# Designing an antibody Fv against a DUF1059 protein

The target is a bacterial DUF1059 domain-containing protein.

Target sequence: MNTAFSYACKDCEGMEACPGKVIAATKDEVWKLMELHAVVAHGEDPSSWDADTRAYLGTLIKPA

Starting Fv, numbered sequentially along each chain: VH: QVQLVQSGAEVKKPGASVKVSCKAFGYGNTKHGMHWVRQAPGQGLEWVGWINRDEDDTRYAQKFQGRVTMTRDTSISTAYMELSRLRSDDTAVYYCARYRFPRRGGYRAYWGQGTMVTVSS VL: DIQMTQSPSSVSASVGDRVTIACQASQSIDSNLNWYQQRPGKAPQLLIYKASNLESGVPSRFSGSGSGTDFTLTINSLQPEDFATYYCQQRSYSPLTFGGGTKLEIK

Predicted complex (target, then binder):
Amino acid sequence: MNTAFSYACKDCEGMEACPGKVIAATKDEVWKLMELHAVVAHGEDPSSWDADTRAYLGTLIKPA
Amino acid sequence: QVQLVQSGAEVKKPGASVKVSCKAFGYGNTKHGMHWVRQAPGQGLEWVGWINRDEDDTRYAQKFQGRVTMTRDTSISTAYMELSRLRSDDTAVYYCARYRFPRRGGYRAYWGQGTMVTVSS
Amino acid sequence: DIQMTQSPSSVSASVGDRVTIACQASQSIDSNLNWYQQRPGKAPQLLIYKASNLESGVPSRFSGSGSGTDFTLTINSLQPEDFATYYCQQRSYSPLTFGGGTKLEIK
């Protein structure tokens, strides 16, 4: 069984109004899509996310 | 009301171990992990490590690697820090801390009251 | 590990003075720097996050600036309750290291 992974932006504290969701075959791919979503949808700079933020966001990646 | 409550003071002999608990109240469904920071008497703050709330994912400062173990019991909202092979220079107040940083809204830091651990012969 | 160098280690000042405390990282941490105030016998309290953002309830006489490696905490018009020890902490890379602290004492 191939397990995909997902991230729903609404699951991130403070982003409850964002309907964005990404699904990919690997966690690495989800990370890349999550970062791109943050840039495109929210004007963020993921390269400046601190270690605590990255650890927290990782907890939101789930098997799809 | 978010609050972190730590276990009471401990007096230990060199070579023993200590396990400090930190129970979270009023913190709902946050997925933020728990940090541990210590402060020797009259000295500065020193980061010990961090544990994920839900996963067995930990990060320890190098000087504690091999002597510190951080665990948690999510059913009672409690994190633990265990330090083994204690020496006199481990005498310090040990704090737990948790941060809440919504991408919209205010950043918050919550600290426990501290647990004094005294290591003496 | 990122070394955080904080200066001065202590400063003696009077109520009403302006005080500036510096913090330097051994490599760039972008703006991922927190400032804390600690009063004797108490846990640290967050003052400023991400170099320049005041935590809720922190008086506007506190300000932070800087990015990359050089950071500054400024306290304008010191009040009696501001006499405490101040710490910076970088949060870009584990371990999340603190500066050595600056003790602000009444003159």
């Amino acid at each position: 069984m191939n397990t995909a992974f997902s991230y729903a932006c609404k699951d991130c504290e403070g982003m409850e109004a964002c309907p964005g969701k990404v699904i990919a075959a690997t966690k690495d791919e989800v990370w890349k899509l999550m970062e791109l979503h943050a840039v495109v949808a929210h004007g963020e700079d993921p390269s400046s996310w601190d270690a605590d933020t990255r650890a927290y966001l990782g907890t939101l990646i789930k098997p799809a | 009301q978010v609050q972190l409550v730590q276990s009471g003071a401990e007096v230990k002999k060199p070579g023993a171990s200590v396990k400090v608990s930190c129970k979270a109240f009023g913190y709902g469904n946050t997925k933020h992990g728990m940090h541990w920071v210590r402060q020797a008497p009259g000295q500065g703050l020193e980061w010990v490590g961090w544990i994920n709330r839900d996963e067995d994912d930990t990060r320890y400062a190098q000087k504690f690697q091999g002597r510190v173990t951080m665990t948690r019991d999510t059913s009672i909202s409690t994190a633990y820090m265990e330090l083994s092979r204690l020496r006199s220079d481990d005498t310090a107040v040990y704090y737990c801390a948790r941060y809440r940083f919504p991408r919209r809204g205010g950043y918050r830091a919550y600290w426990g009251q501290g647990t004094m651990v005294t290591v003496s012969s | 590990d990122i070394q955080m160098t904080q200066s001065p280690s202590s400063v003696s000042a009077s109520v009403g003075d302006r005080v500036t405390i510096a913090c330097q990282a051994s490599q760039s941490i972008d703006s991922n720097l927190n400032w804390y105030q600690q009063r004797p016998g108490k846990a640290p309290q967050l003052l400023i996050y991400k170099a320049s953002n005041l935590e809720s309830g922190v008086p506007s006489r506190f300000s932070g600036s800087g990015s990359g490696t050089d950071f500054t905490l400024t306290i304008n018009s010191l009040q009696p309750e501001d006499f405490a020890t101040y710490y910076c902490q970088q949060r870009s890379y584990s371990p999340l290291t603190f500066g050595g602290g600056t003790k602000l004492e009444i003159k």

All structures, and all judgments of whether binding rises, falls or holds, are computed rather than measured.

## The heavy-chain loops and their light-chain neighbours

Does the heavy-chain P102S/light-chain R91S mutant gain or lose predicted affinity for the target?

Prediction: It loses a great deal. In the parent, the best design so far, heavy-chain Pro102 rests against target Glu13, and light-chain Arg91 forms a salt bridge with target Asp52. Serine cannot replace that charge, but the mutant has no reliable binding pose to show what each substitution does.

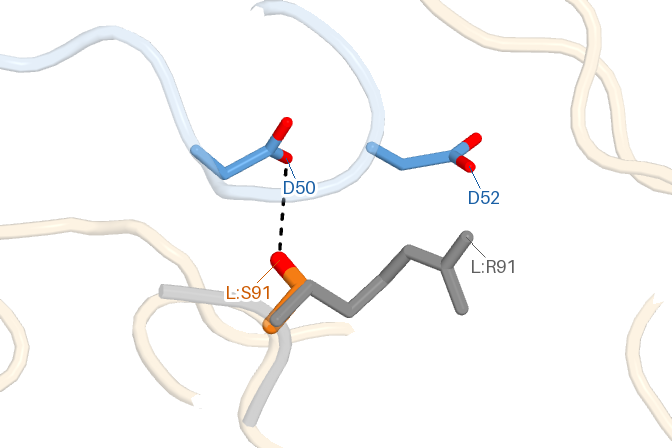
Light-chain R91S, with the old side chain gray, the new one orange, and target Asp50 and Asp52 blue. Here and below, any dashes link polar atoms that lie close in one sampled model; the text follows the consensus of the predictions, so the two can differ.

How is modelled binding affected by heavy-chain K31Y?

Prediction: Very negatively. Lys31, in CDR-H1, lies against target Tyr56 and Leu60. A rigid ring may fit there less easily than a flexible lysine, though the mutant's placement is too uncertain to tell.

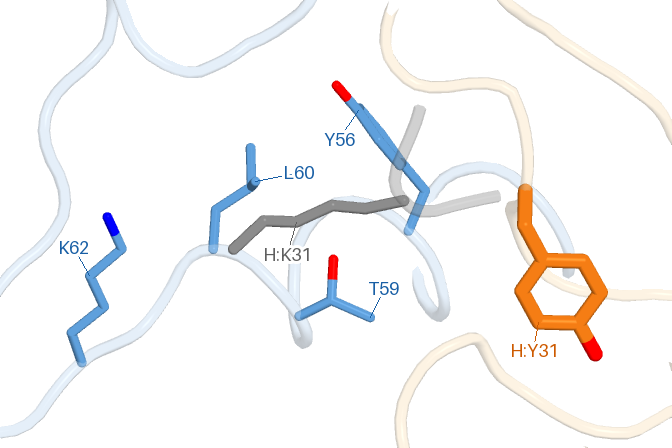
Heavy-chain K31Y laid onto the parent's pose, near target Tyr56, Thr59, Leu60 and Lys62.

Is heavy-chain R100L/light-chain S92F expected to give the target a stronger partner than the parent?

Prediction: No, a weaker one. Leucine cannot keep the salt bridge from heavy-chain Arg100 to target Glu13, and phenylalanine adds bulk where light-chain Ser92 only grazes target Ala51. Either could matter, and no dependable structure emerges.

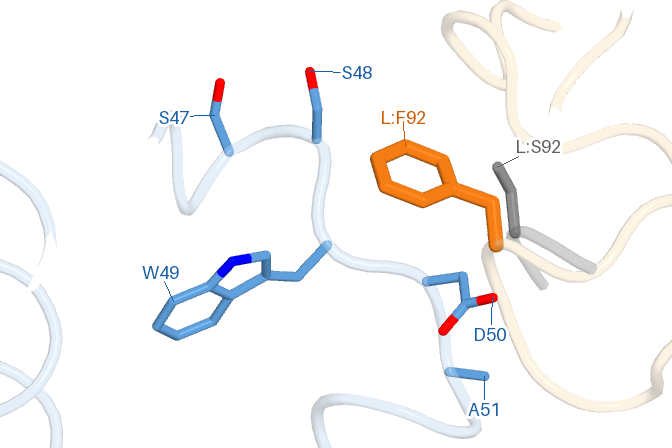
Light-chain S92F beside target Ser47 through Ala51.

Does heavy-chain R103Y/R104E make a better or a worse predicted binder?

Prediction: A much worse binder. In the parent's CDR-H3, Arg103 hydrogen-bonds to target Tyr7 and pairs with target Glu44, and both arginines touch target Met15. The mutant's pose is unresolved, but turning a positive loop tip negative plausibly repels this acidic surface.

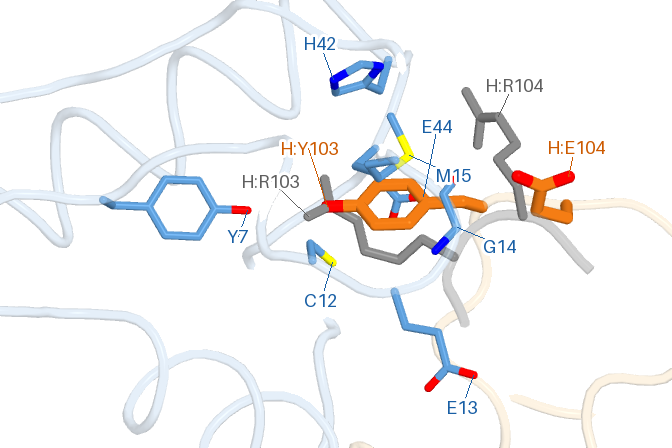
Heavy-chain R103Y/R104E with target residues including Tyr7, Glu13, Met15 and Glu44.

Does heavy-chain K31W/light-chain N32K strengthen the Fv's modelled hold on the target?

Prediction: No, binding gets weaker. Heavy-chain position 31 again receives a ring, while light-chain Asn32 gives up the short amide that hydrogen-bonds to the backbone of target Ser48. The mutant cannot be placed with confidence, and neither substitution can be singled out.

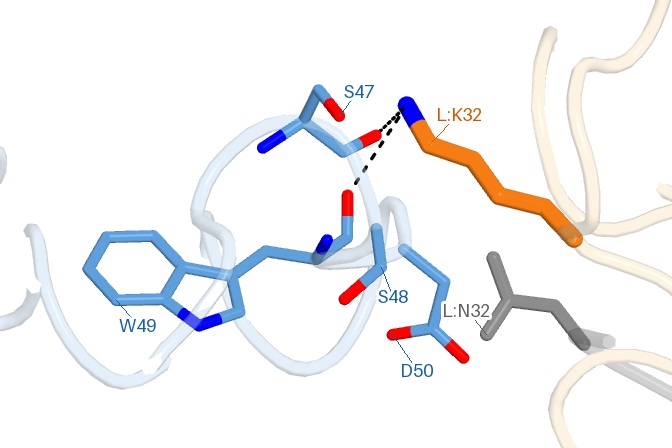
Light-chain N32K near target Ser47, Ser48, Trp49 and Asp50.

Does the heavy-chain F101V/light-chain S92K mutant gain or lose computed affinity?

Prediction: It gains affinity and becomes the parent. Heavy-chain Val101 keeps phenylalanine's contacts with target Asp52 and Thr53 but lets go of Tyr56. Light-chain Lys92 reaches the backbone of target Ser47, making a hydrogen bond that serine lacks.

Elsewhere, heavy-chain Tyr99 meets target Asp52, heavy-chain Arg103 meets target Trp49, and heavy-chain Tyr107 hydrogen-bonds to target Asp50. CDR-H3 seems to settle differently, and the credit belongs to the pair.

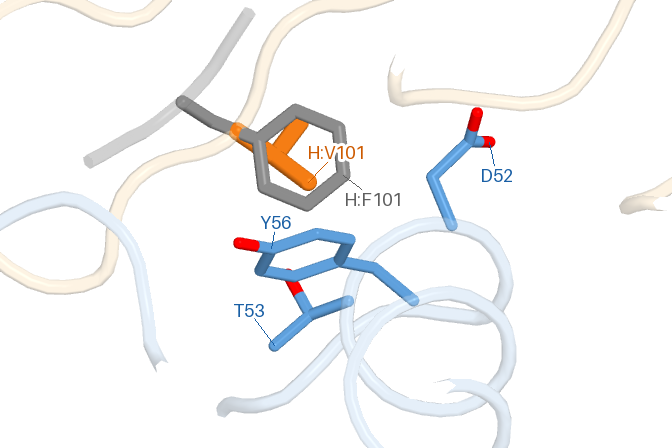
Heavy-chain F101V with target Asp52, Thr53 and Tyr56.

How does heavy-chain P102H affect predicted binding?

Prediction: Negatively. Histidine touches target Glu13 just as proline does, but heavy-chain Asn52 loses its hydrogen bond and packing with target Ala55. Proline restricts the backbone, so it may maintain a loop shape that helps seat the rest of the Fv.

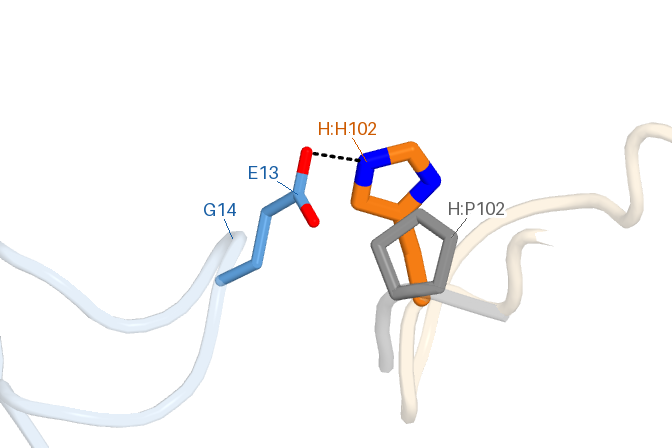
Heavy-chain P102H beside target Glu13 and Gly14.

## Around target Asp50 and Asp52

Is light-chain R91Y expected to give the target a stronger partner than the parent?

Prediction: No, a far weaker one. Arg91, in CDR-L3, makes a salt bridge to target Asp52 and a backbone hydrogen bond with target Ala51. No trustworthy pose is found with tyrosine, whose neutral ring is probably a poor stand-in for a flexible positive side chain.

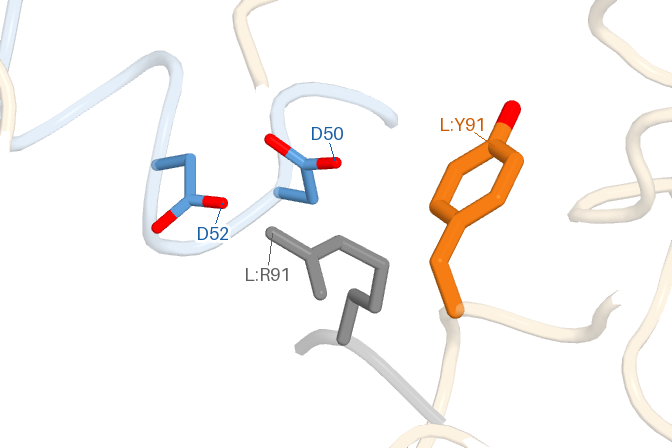
Light-chain R91Y with target Asp50 and Asp52.

Does heavy-chain H35F/R100P turn the parent into a better or a worse modelled binder?

Prediction: A far worse binder. Phenylalanine cannot make the hydrogen bond from His35 to target Asp52, and proline cannot make the salt bridge from Arg100 to target Glu13. Proline might also distort CDR-H3, but the mutant's bound structure is uncertain.

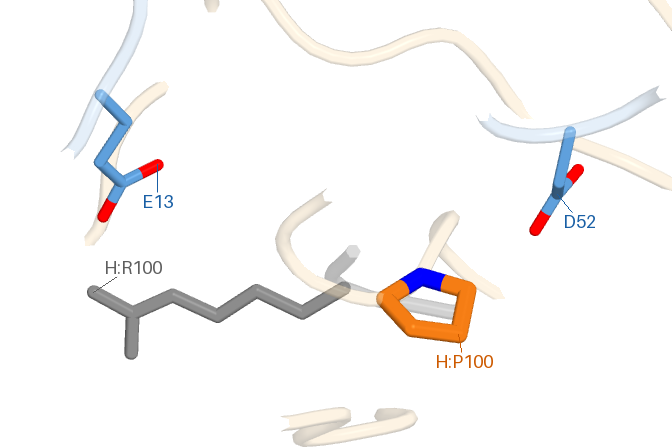
Heavy-chain R100P with target Glu13 and Asp52.

Does light-chain R91S alone strengthen the predicted hold on the target?

Prediction: No, binding gets weaker. Ser91 keeps the backbone hydrogen bond with target Ala51 and touches target Asp50, but the salt bridge to Asp52 disappears. Heavy-chain Asn52 and Tyr107 also lose their hydrogen bonds. A new one from light-chain Asn32 to target Ser48 apparently cannot compensate.

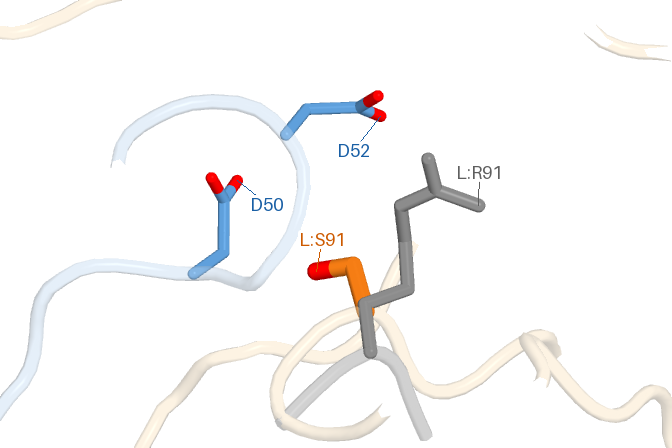
Light-chain R91S beside target Asp50 and Asp52.

Does the heavy-chain Y107E/light-chain R91S mutant gain or lose predicted affinity?

Prediction: It loses heavily, and its pose is unreliable. The drop exceeds that of R91S alone, which suggests an added cost from Y107E. Heavy-chain Tyr107 hydrogen-bonds to target Asp50 in the parent, whereas a glutamate would probably repel it.

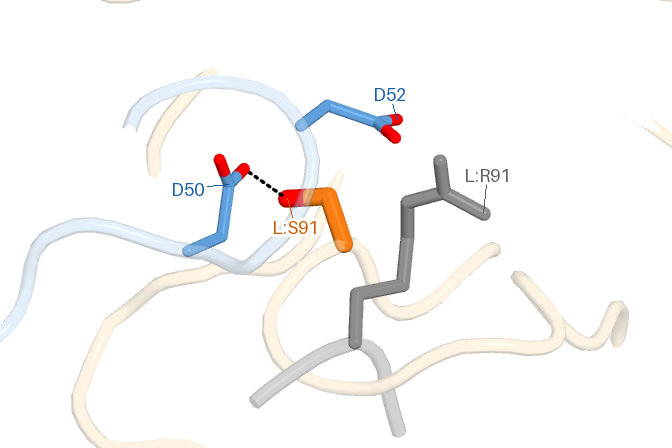
The light-chain R91S substitution of this pair, with target Asp50 and Asp52.

How is computed binding affected by heavy-chain Y107K/light-chain D30Q?

Prediction: Negatively. Heavy-chain Lys107 loses tyrosine's hydrogen bond to target Asp50 and finds no lasting partner, while light-chain Gln30, like the aspartate before it, only brushes the target near Ser47. CDR-H3 also sheds packing against target Glu13 and Asp52. Making the Fv more positive seems insufficient in itself, even against an acidic site.

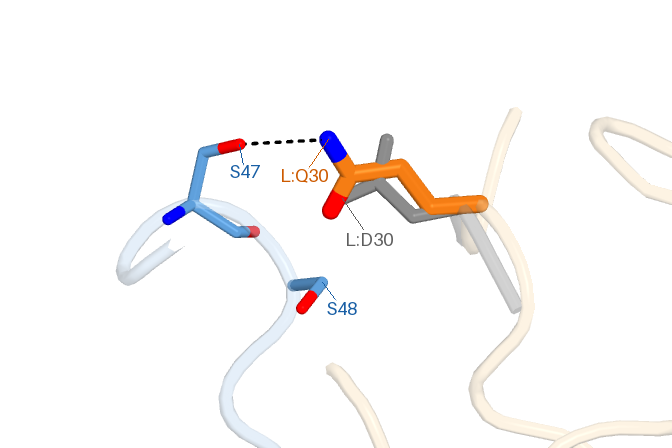
Light-chain D30Q near target Ser47 and Ser48.

Is heavy-chain R103L/Y107K expected to offer the target a stronger partner?

Prediction: No, a much weaker one. The parent's Arg103 lies against target Cys12, Met15, Trp49 and Leu57 while bonding to Tyr7 and Glu44. Leucine could offer packing but no such polar bonds, and the hydroxyl of heavy-chain Tyr107 is gone too. Without a credible pose, these explanations remain inferences.

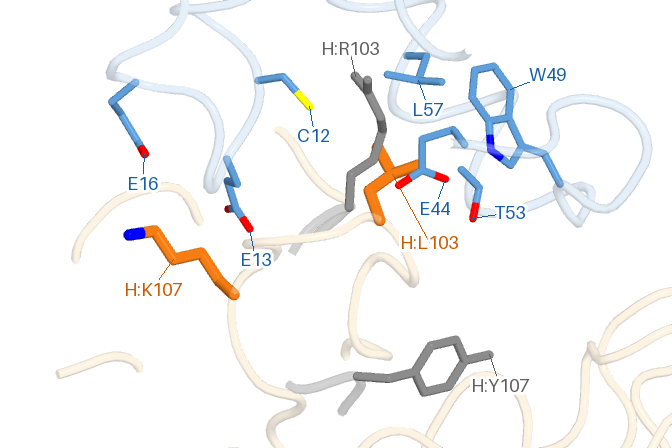
Heavy-chain R103L/Y107K with target residues including Cys12, Glu44, Trp49 and Leu57.

Does heavy-chain Y99L/light-chain R91S make a better or a worse predicted binder?

Prediction: A much worse binder, with no well-defined placement. In the parent, both positions meet target Asp52, tyrosine by packing and arginine by charge. Since R91S alone costs less, the heavy-chain ring probably adds support, at least when the arginine is absent.

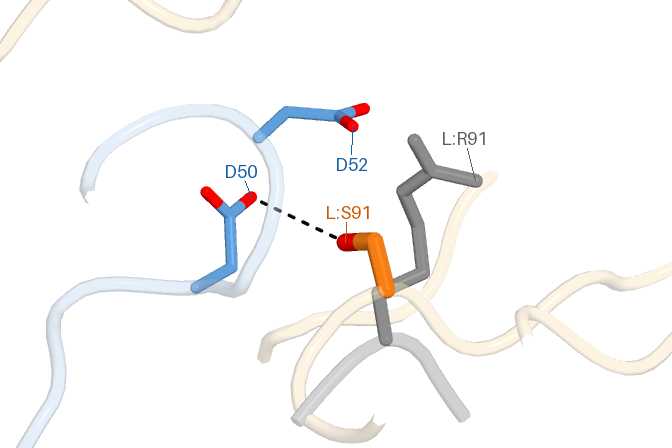
Target Asp50 and Asp52 alongside light-chain R91S.

## CDR-H1, CDR-L1 and the adjoining loops

Does heavy-chain G33P strengthen the Fv's modelled hold on the target?

Prediction: Yes, greatly, and this mutant becomes the parent. Gly33, in CDR-H1, makes no persistent contact, whereas Pro33 presses against target Asp52. Heavy-chain Trp50 gains packing with target Ala51 and Asp52, although heavy-chain Tyr99 and Val101 lose theirs in this region. Proline plausibly both fills a small gap and stiffens a flexible loop.

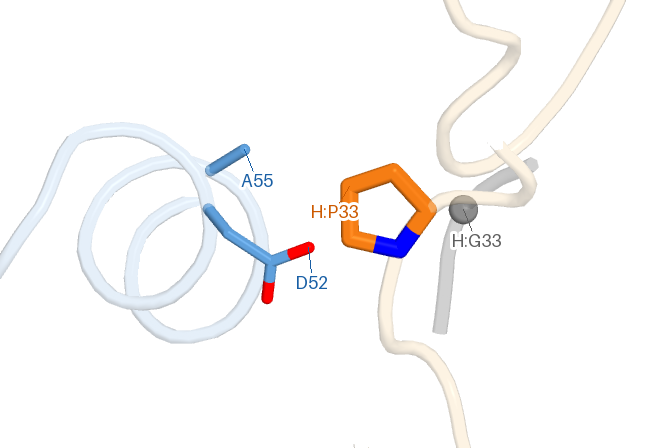
Heavy-chain G33P with target Asp52 and Ala55.

Does the heavy-chain V101I/light-chain N32H mutant gain or lose computed affinity?

Prediction: It gains affinity, and both substitutions are carried forward. Heavy-chain Val101 by now only skims target Thr53, while the slightly larger isoleucine reaches target Asp52. Light-chain His32 keeps asparagine's hydrogen bond to the backbone of target Ser47 and its contact with Asp50, and also lies against Ser48 and Trp49. Both may improve the fit, but neither is tested alone.

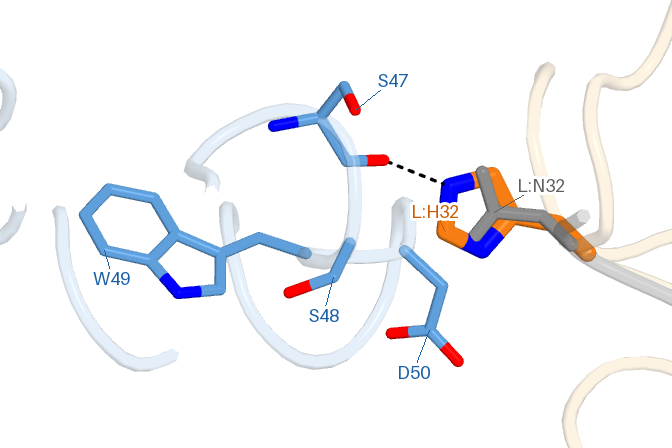
Light-chain N32H beside target Ser47, Ser48, Trp49 and Asp50.

How does light-chain R91S affect predicted binding in this parent?

Prediction: Very negatively. Arg91 now forms salt bridges with both target Asp50 and Asp52, and serine retains only the backbone hydrogen bond with target Ala51. Heavy-chain Trp50 and Arg100 lose packing too, and gains elsewhere do not make up for it. The arginine's wider role may explain why R91S costs more here than it does alone in the earlier parent.

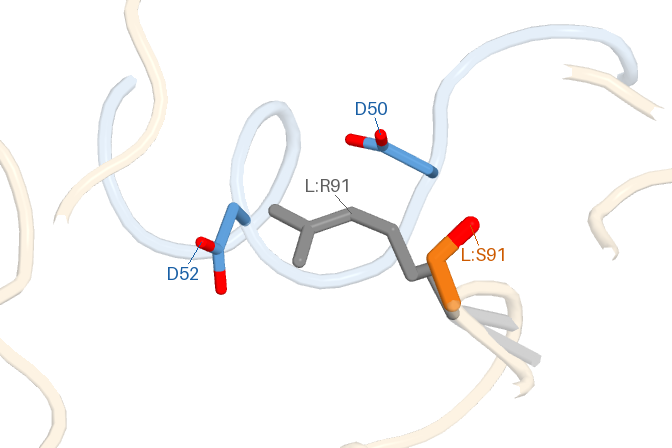
Light-chain R91S near target Asp50 and Asp52.

Is heavy-chain H32I/D57S expected to give the target a stronger partner than the parent?

Prediction: No, a weaker one. Ile32 keeps histidine's contact with target Tyr56 and adds target Glu13, while Ser57 just grazes target Thr59 from a previously unengaged position. Packing shifts nearby, and heavy-chain Arg100 loses its salt bridge to Glu13, a loss that may outweigh the new contacts.

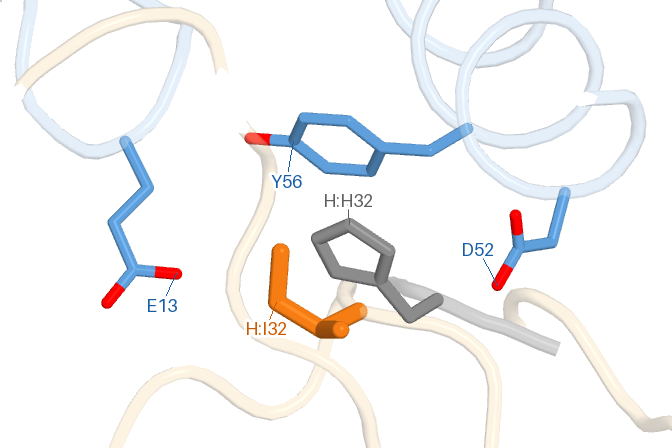
Heavy-chain H32I with target Glu13, Asp52 and Tyr56.

## The whole interface

The best design carries heavy-chain G33P/F101I and light-chain N32H/S92K, and is predicted to bind far better than the start.

Final sequence: VH: QVQLVQSGAEVKKPGASVKVSCKAFGYGNTKHPMHWVRQAPGQGLEWVGWINRDEDDTRYAQKFQGRVTMTRDTSISTAYMELSRLRSDDTAVYYCARYRIPRRGGYRAYWGQGTMVTVSS VL: DIQMTQSPSSVSASVGDRVTIACQASQSIDSHLNWYQQRPGKAPQLLIYKASNLESGVPSRFSGSGSGTDFTLTINSLQPEDFATYYCQQRKYSPLTFGGGTKLEIK

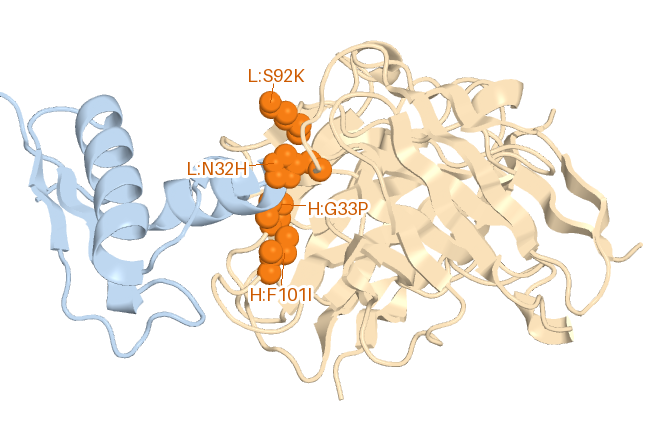
The final complex, with the target pale blue, the Fv pale orange, and side chains that differ from the start as orange spheres.

The predictions favor arginines placed against the target's acidic residues: light-chain Arg91 at Asp50 and Asp52, heavy-chain Arg100 at Glu13, and heavy-chain Arg103 at Glu44. The evidence is firmest for Arg91, the only one substituted alone.

Around target Asp52, they favor close packing from heavy-chain Pro33, Trp50 and an aliphatic residue at 101, with a hydrogen bond from heavy-chain His35. Along target Ser47 to Asp50, they favor light-chain His32, a ring that can both pack and hydrogen-bond, and a lysine at nearby light-chain position 92. Of these preferences, only Pro33 rests on a single substitution.

The predictions also favor keeping heavy-chain Lys31 and Pro102 and, less certainly, Tyr99 and Tyr107. They argue against aromatic rings at heavy-chain position 31, new acidic residues in CDR-H3, and trading a well-placed salt bridge for extra packing.